# Mutating a nanobody against a glycoside hydrolase family 65 C-terminal domain protein

The target is a glycoside hydrolase family 65 C-terminal domain-containing protein from Bacillota.

Target sequence: MYRVGLEDILGFRVEKDKLFINPCIPKDWEGYSIRYTYGNAIYNIEVKNPDKVNKGVRKIIADGVVVKEGHINLVGDGVEHFVAVEM

Starting nanobody, numbered sequentially like the target: EVQLVESGGGLVQPGGSLRLSCAASGVTFSNNRMGWFRQAPGKGREFVATHNIGEVYTRTNYADSVKGRFTISRDNAGNSVYLQMNSLRAEDTAVYYCLFREYDGDSYGSGPPYWGQGTQVTVSS

Modelled complex:
């Protein structure tokens, strides 16, 4: 059985309370944005591709904090969050 | 352990203003979120405003119901948060709770929330 969706194309994957972002897009895309609802919280995710690559992540910044692990912990805190991903 | 001391609540007429203050002590990490939630009698706790300090940038967020009327700010040290509430309405009546949440940067979002004891705001003629 095959499942095709946002996870397979844009590299956006949520497992329980963890968000993994591993973009895989055409080189000529400048990026993309996702508005993801987790409980009563909103995660605005913006992926930028300034170096015109097909995949890979150089940096993730969540609400101004550099994320050192390969995922973000999602919190249903009623707040609008911003996640910047640089390819 | 983080401890929060809230102040500034009171009774005010519609159209009036109040300024809430919250001081945090016992802070472990410089990256943190402070903010305000409120709870009216018989209702759940609802988001009002947050001020998030990160190493890259600082960000504020507001509930739609308070945008343009409320302003959140921090002192220069970043351990106190303020809520300037202008053009107050009866529906703003609630207990206002200060929130503090630390982030260690390794796995963003893993830090526990800390809540104050609350300060009553009553908007009534």
């Amino acid at each position: 059985m095959y499942r095709v969706g946002l996870e397979d194309i844009l590299g956006f994957r949520v497992e329980k309370d963890k968000l993994f972002i591993n973009p895989c897009i055409p080189k000529d895309w400048e990026g993309y944005s996702i508005r993801y609802t987790y409980g009563n919280a909103i995660y605005n995710i913006e992926v930028k591709n300034p170096d015109k690559v097909n995949k890979g992540v150089r940096k993730i910044i969540a609400d101004g904090v550099v994320v050192k692990e390969g995922h973000i912990n999602l919190v249903g805190d009623g707040v609008e969050h911003f996640v910047a991903v640089e390819m | 352990e983080v401890q929060l001391v809230e102040s500034g609540g009171g009774l005010v007429q519609p159209g009036g203003s109040l300024r809430l203050s919250c001081a945090a002590s016992g802070v472990t990490f410089s990256n943190n979120r402070m903010g305000w939630f409120r709870q009216a009698p018989g209702k759940g706790r609802e988001f009002v405003a947050t001020h998030n300090i990160g190493e890259v940038y600082t960000r504020t967020n507001y509930a739609d119901s308070v945008k343009g009327r409320f302003t959140i700010s921090r002192d220069n040290a970043g351990n106190s948060v303020y809520l300037q509430m202008n053009s107050l309405r009866a529906e703003d009546t609630a207990v206002y709770y200060c929130l503090f949440r630390e982030y260690d940067g390794d796995s963003y979002g893993s830090g526990p929330p800390y809540w104050g004891q609350g300060t009553q705001v009553t908007v009534s003629s």

Every structure and outcome here is a computer prediction, with nothing measured in the laboratory.

## Candidate 1

With E55A, Y57L and S110Q in the binder, the predicted binding outlook is negative. In the parent, here the starting nanobody, CDR2 residues E55 and Y57 lie along target G64 and its neighbours, while S110 in CDR3 only grazes target N73. The candidate cannot be placed reliably, so its contacts are unknown, and it is dropped.

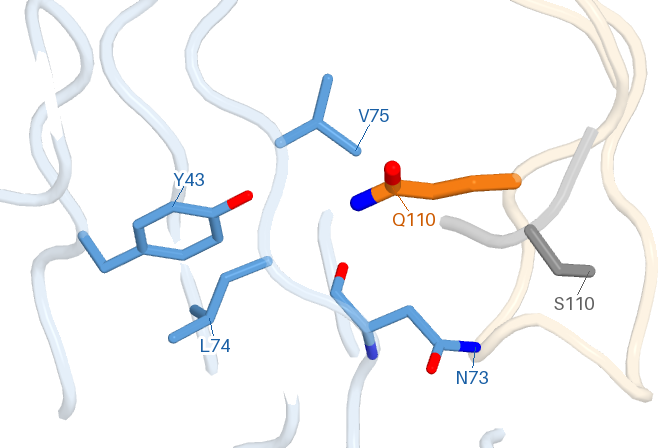
S110Q near target Y43, N73, L74 and V75, overlaid on the parent's pose, with the old side chain gray, the new one orange and target residues blue. In every panel, a dashed line is a polar contact in that particular model; the text goes by what most predictions agree on, which may be fewer bonds.

## Candidate 2

If R33L, Y103I and Y108W are introduced, binding is predicted to improve. In CDR1, L33 trades arginine's salt bridges to target D63 and D77 for nonpolar contact with V79. In CDR3, I103 reaches target V65, where tyrosine had no lasting contact.

W108 keeps the backbone hydrogen bonds to target N73, and its larger ring adds Y43, V67 and H81 while leaving V65. It hydrogen-bonds to the target's A62 backbone instead of D63. Better hydrophobic burial may explain the gain, though no mutation is isolated. This becomes the parent.

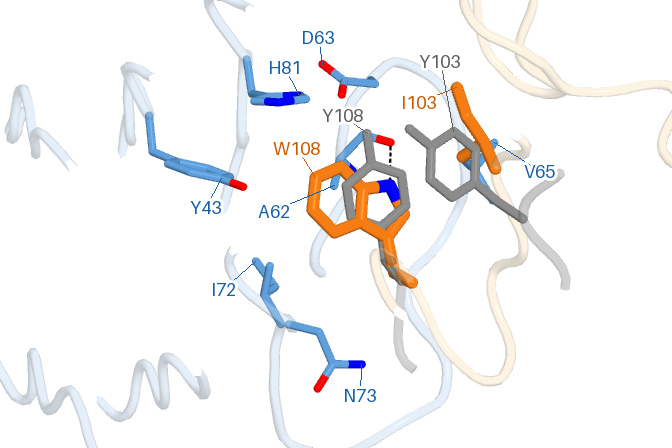
Y108W and Y103I with target Y43, A62, D63, V65, I72, N73 and H81.

## Candidate 3

For Y57I, I103Y and D106E, the predicted verdict is much weaker binding. The parent's Y57 rests against target I61, D63 and G64, and I103 against V65; D106 is peripheral. No dependable pose emerges, but disturbing both packing positions may be costly. The parent stays.

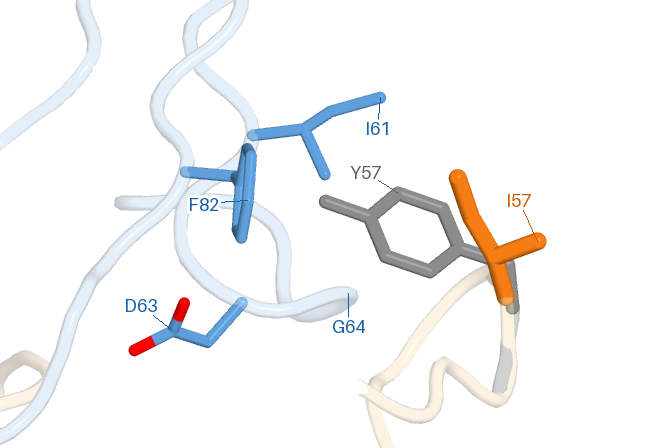
Y57I overlaid on the parent's pose, near target I61, D63, G64 and F82.

## Candidate 4

With D104W and W108I, the predicted outlook is negative. Binder D104 only brushes target V65, whereas W108 is a central anchor. Isoleucine has neither its broad ring nor its side-chain hydrogen-bond donor, a plausible handicap, although the new placement is uncertain. Both mutations are dropped.

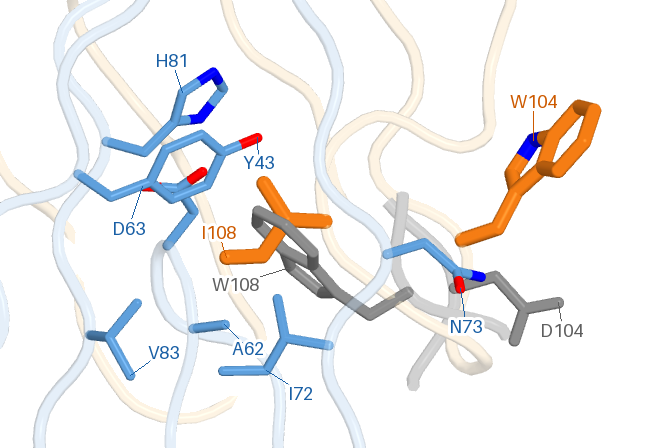
W108I and D104W with target Y43, A62, D63, I72, N73 and H81.

## Candidate 5

Introducing N52Y, G105Y and S107H is predicted to impair binding severely. In the parent, N52 hydrogen-bonds to target D63, G105 pairs backbone to backbone with K68, and S107 skims E69 and N73. Three added rings may crowd the interface, but there is no trustworthy pose to check. The parent is retained.

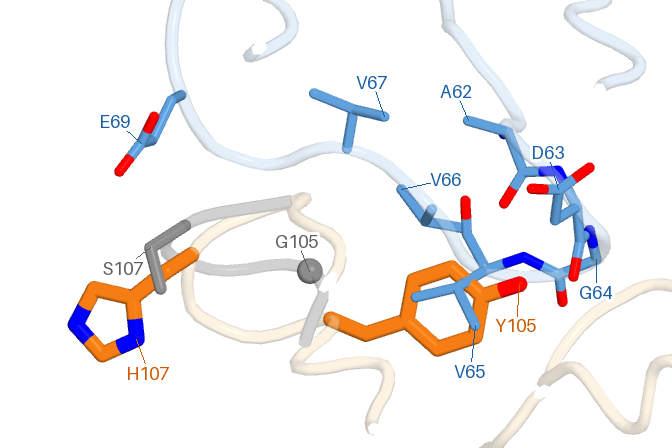
G105Y and S107H overlaid on the parent's pose, near target A62 to V67 and E69.

## Candidate 6

For L33F and G105I, the computed verdict is much worse binding. Binder L33 meets target V79, and G105 bonds to the K68 backbone. Branched isoleucine may forbid a loop shape that glycine allows, or phenylalanine may be too large. The unresolved complex cannot distinguish these possibilities, and the parent stays.

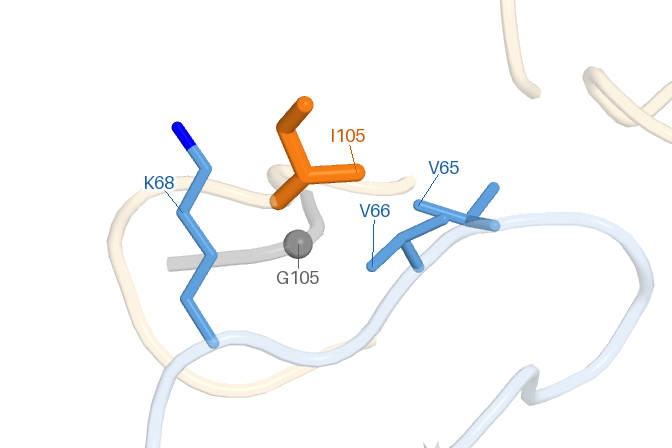
G105I beside target V65, V66 and K68.

## Candidate 7

With N31T alone, the predicted outlook is strongly positive. This CDR1 position touches target V65 both before and after, so the contacts do not explain the size of the gain. Threonine's methyl group may suit a valine neighbour better than asparagine's amide does. This becomes the parent.

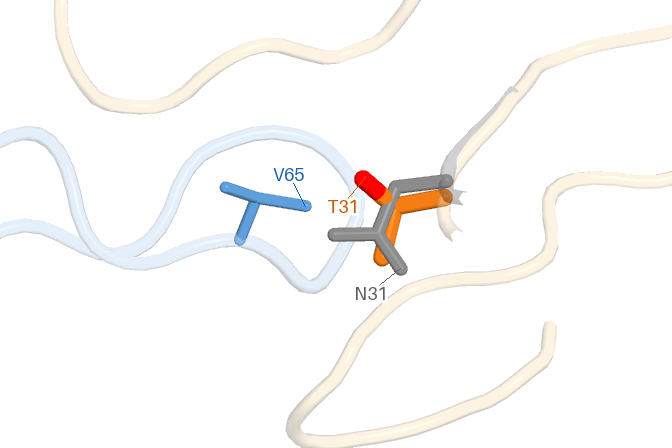
N31T beside target V65.

## Candidate 8

If G105D is introduced, the prediction is a large impairment. Aspartate keeps the backbone hydrogen bond with target K68 and adds packing and a salt bridge to it, while binder W108 loses target V67. An added ion pair therefore need not help. Glycine's flexibility may be what seats the neighbouring anchor, and the parent keeps it.

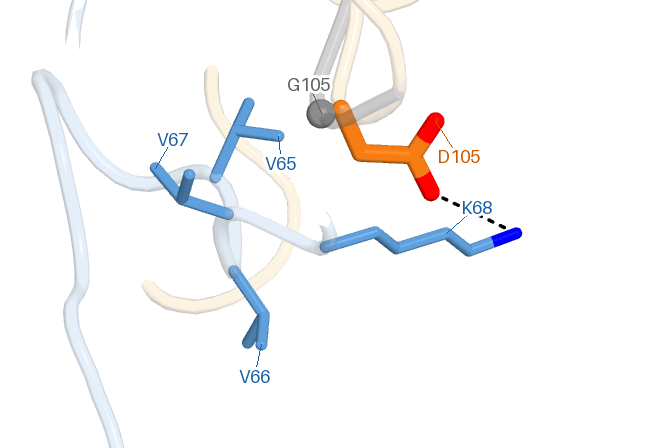
G105D with target V65, V66, V67 and K68.

## Candidate 9

For G54N and R101G, predicted binding is far worse. The parent's G54 sits at the margin of target D63 to V65, while R101 in CDR3 contacts V75 and forms a salt bridge with D77. Glycine can supply no such side-chain interactions, which may contribute. The candidate has no reliable placement and is discarded.

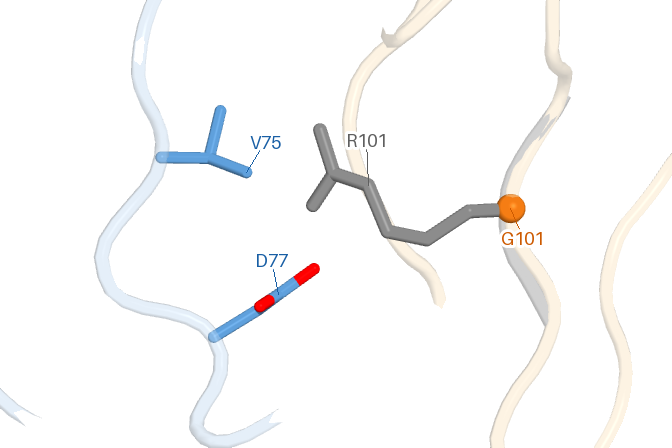
R101G overlaid on the parent's pose, near target V75 and D77.

## Candidate 10

With E55T, D104N and G109W, the computed outlook is strongly negative. Binder E55 pairs with the target's G64 backbone and lies against V65 and V66; D104 and G109 make only glancing contact. A tryptophan directly after W108 might distort the loop, but the model settles on no arrangement. The parent stands.

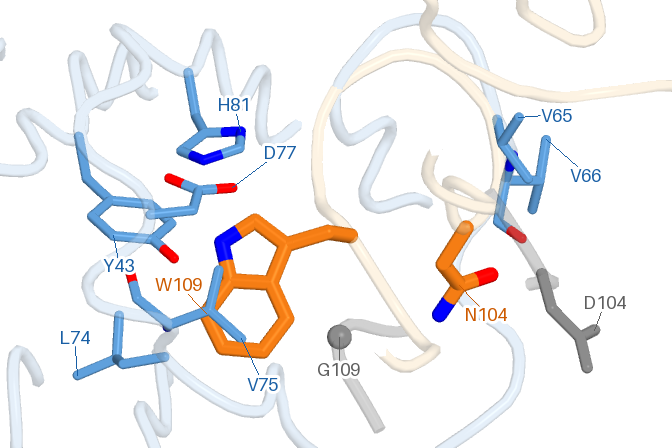
G109W and D104N overlaid on the parent's pose, near target Y43, V65, V66, L74, V75, D77 and H81.

## Candidate 11

Introducing T31V, R59L and S110K is expected to weaken binding greatly. In the parent, T31 meets target V65, R59 in CDR2 leans on F82, and S110 is marginal. Valine removes threonine's hydroxyl, and leucine lacks arginine's reach and charge. With the pose uncertain, the cause remains open, and all three are dropped.

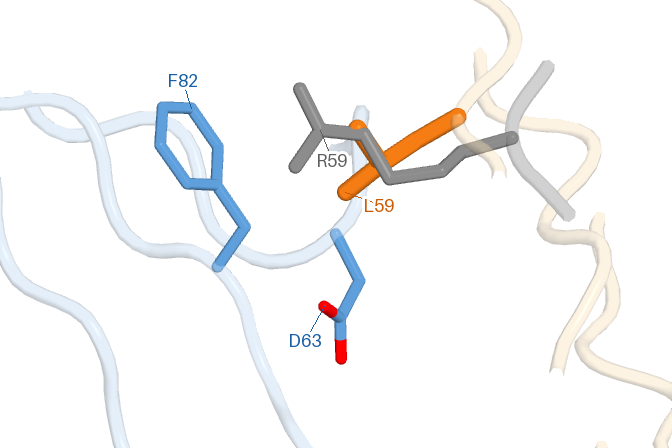
R59L near target D63 and F82.

## Candidate 12

For E55N and V56T, the predicted verdict is a steep decline. Both parent residues form backbone hydrogen bonds with target G64, and V56 also contacts I61. Threonine puts a hydroxyl at that greasy contact, and asparagine may cover target V65 and V66 less well. Neither inference can be checked without a credible pose. The parent stays.

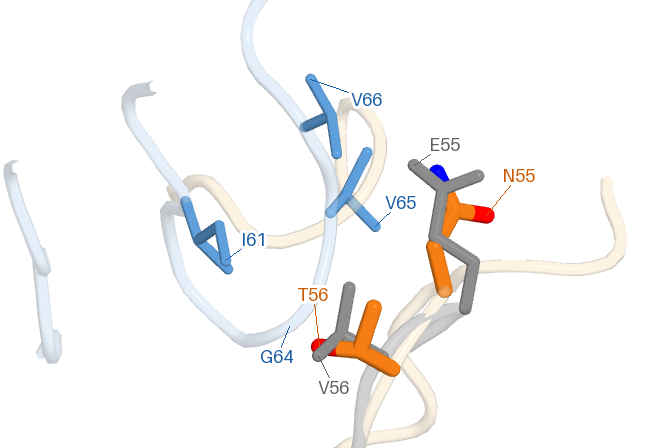
E55N and V56T overlaid on the parent's pose, near target I61, G64, V65 and V66.

## Candidate 13

With T50Y, G54R and W108Y, the predicted outlook is very poor. Binder T50 touches target V79 and G54 borders G64, so both CDR2 mutations add bulk near the target. Tyrosine at 108 gives up the larger ring, although the starting nanobody accommodates it. Docking is inconclusive, and the parent is kept.

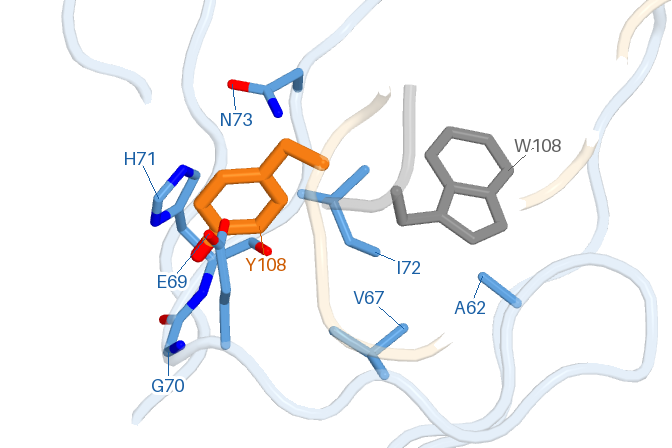
W108Y overlaid on the parent's pose, near target A62, V67 and E69 to N73.

## Candidate 14

If G54Q and I103L are introduced, the model predicts a major impairment. Leucine changes the branching of the residue facing target V65, while glutamine adds a side chain beside target D63 to V65. No firm pose results. Every replacement of binder G54 so far appears in a losing combination, hinting at a need for glycine. The parent remains.

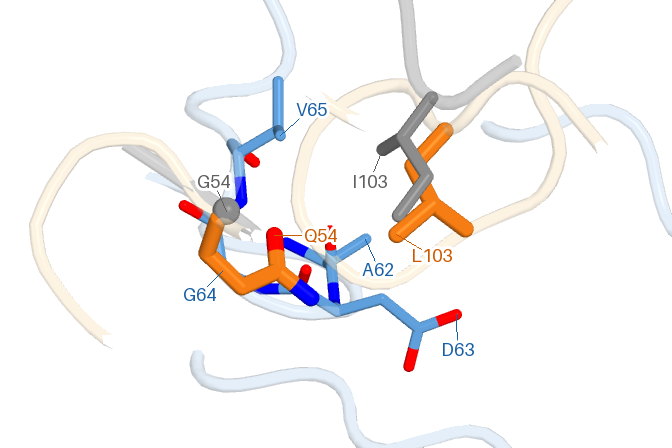
I103L and G54Q overlaid on the parent's pose, near target A62 to V65.

## Candidate 15

For R59I and G105W, computed binding is much worse. The mutations shorten the side chain against target F82 and add a large ring where the binder meets the K68 backbone. The new contacts are undetermined, but the result fits a preference for glycine at 105. Both are dropped.

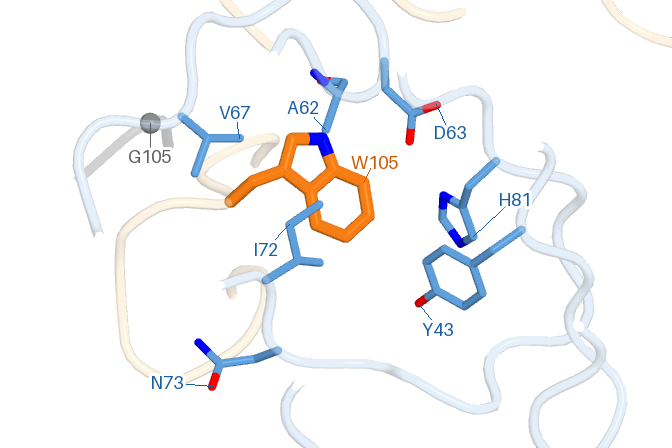
G105W overlaid on the parent's pose, near target Y43, A62, D63, V67, I72, N73 and H81.

## Candidate 16

With Y57E, L99P and R101A, the predicted outlook is sharply negative. Glutamate replaces a ring lying against the target's acidic D63, and alanine cannot bridge to target D77. Proline constrains the base of CDR3, where L99 only grazes target V79. Any of these could explain the lack of a convincing pose. The parent stays.

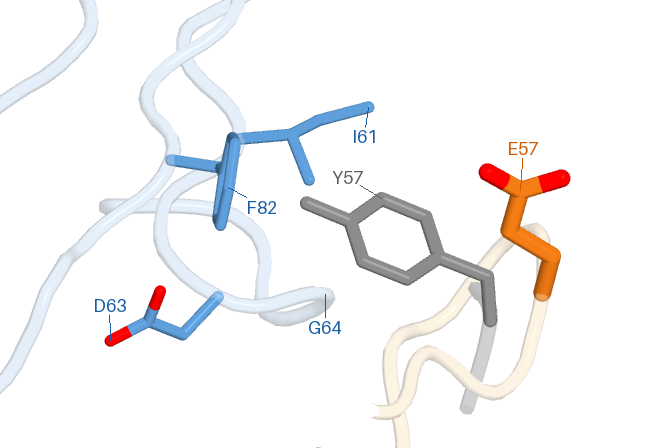
Y57E overlaid on the parent's pose, near target I61, D63, G64 and F82.

## Candidate 17

Introducing Y57R, R101F and S110A is predicted to cause a large loss. Arginine at 57 could in principle complement target D63, but it replaces a ring that covers D63 and hydrogen-bonds to the G64 backbone. Phenylalanine at 101 forfeits the charge facing target D77, while S110 has little contact to lose. Placement is unreliable, and the parent is retained.

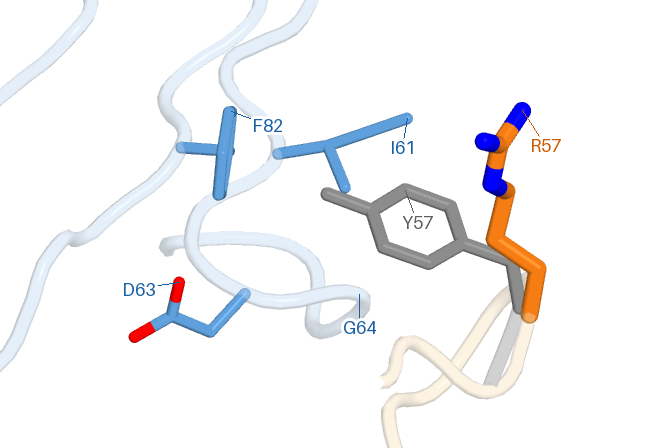
Y57R overlaid on the parent's pose, near target I61, D63, G64 and F82.

## Candidate 18

For N52I and D104H, the predicted verdict is improved binding. In this parent, N52 only brushes target D63, whereas I52 sits against it. Position 104 remains at the fringe of target V65, and binder R101 loses its packing with D77 but keeps the salt bridge. Closer packing may help, as may removing a negative charge near an acidic surface; the effects are not separated. This becomes the parent.

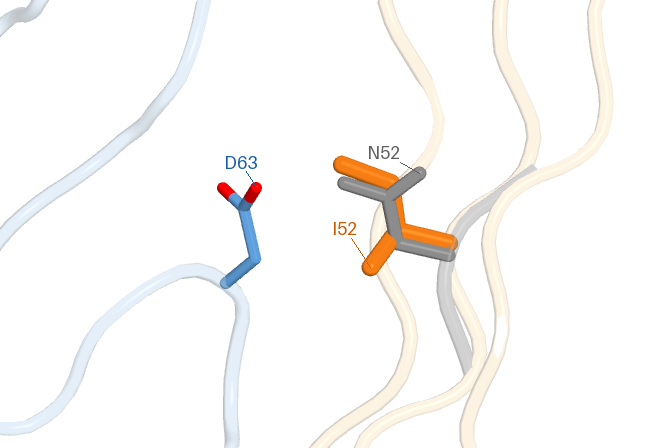
N52I beside target D63.

## Candidate 19

With I52P, S107G and W108Y, the predicted outlook is strongly negative. The nanobody adopts a different pose. P52 loses target D63, G107 loses serine's light touch on E69 and N73, and Y108 lies against E69 instead of the patch that held tryptophan. Proline and glycine may reshape their loops as the anchor shrinks. The parent stays.

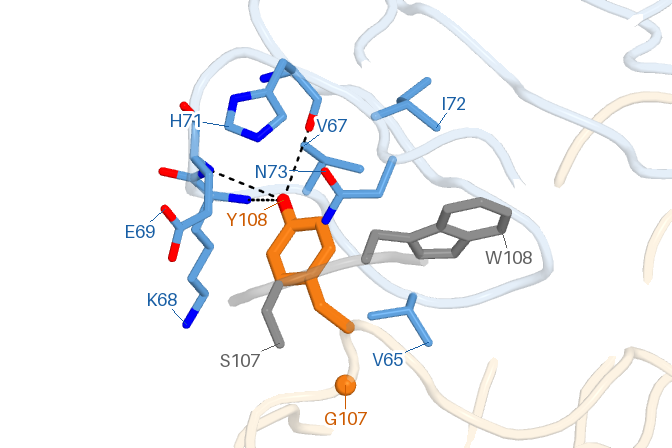
W108Y and S107G with target V65, V67, K68, E69, H71, I72 and N73.

## The resulting design

The best design is candidate 18, carrying N31T, R33L, N52I, Y103I, D104H and Y108W. It is predicted to bind far better than the starting nanobody, with moderate confidence in its interface.

Final sequence: EVQLVESGGGLVQPGGSLRLSCAASGVTFSTNLMGWFRQAPGKGREFVATHIIGEVYTRTNYADSVKGRFTISRDNAGNSVYLQMNSLRAEDTAVYYCLFREIHGDSWGSGPPYWGQGTQVTVSS

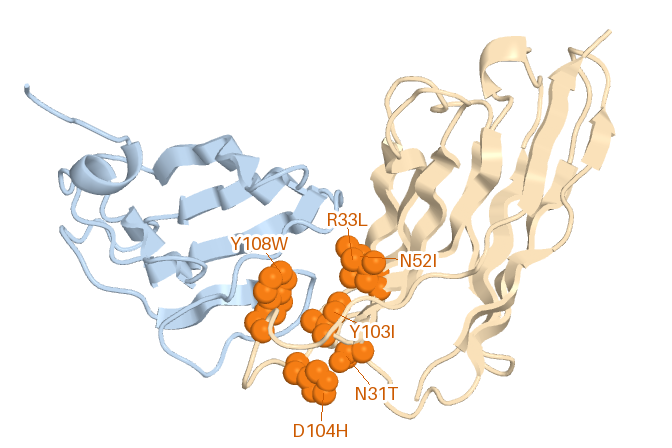
The final complex, with the target pale blue, the binder pale orange and side chains that differ from the start as orange spheres.

## What this target wants from a binder

The predictions favor tryptophan at binder position 108, spanning target Y43, A62, D63, V67, I72 and H81, with its backbone bonded to N73. Around it they favor modest aliphatic contacts: binder T31 and I103 on target V65, L33 and T50 on V79, and I52 on D63.

They also favor keeping binder E55, V56 and Y57 along the target's G64 backbone, R59 against F82, and R101 paired with D77. In the framework, F37 covers target G78 and V79, and N61 hydrogen-bonds to E80.

The models argue against replacing G105, even to gain a salt bridge, and more tentatively against adding bulk at G54, shrinking W108 or removing the Y57 ring. Only N31T and G105D are tested singly, so the other preferences are inferred from combinations and modelled contacts.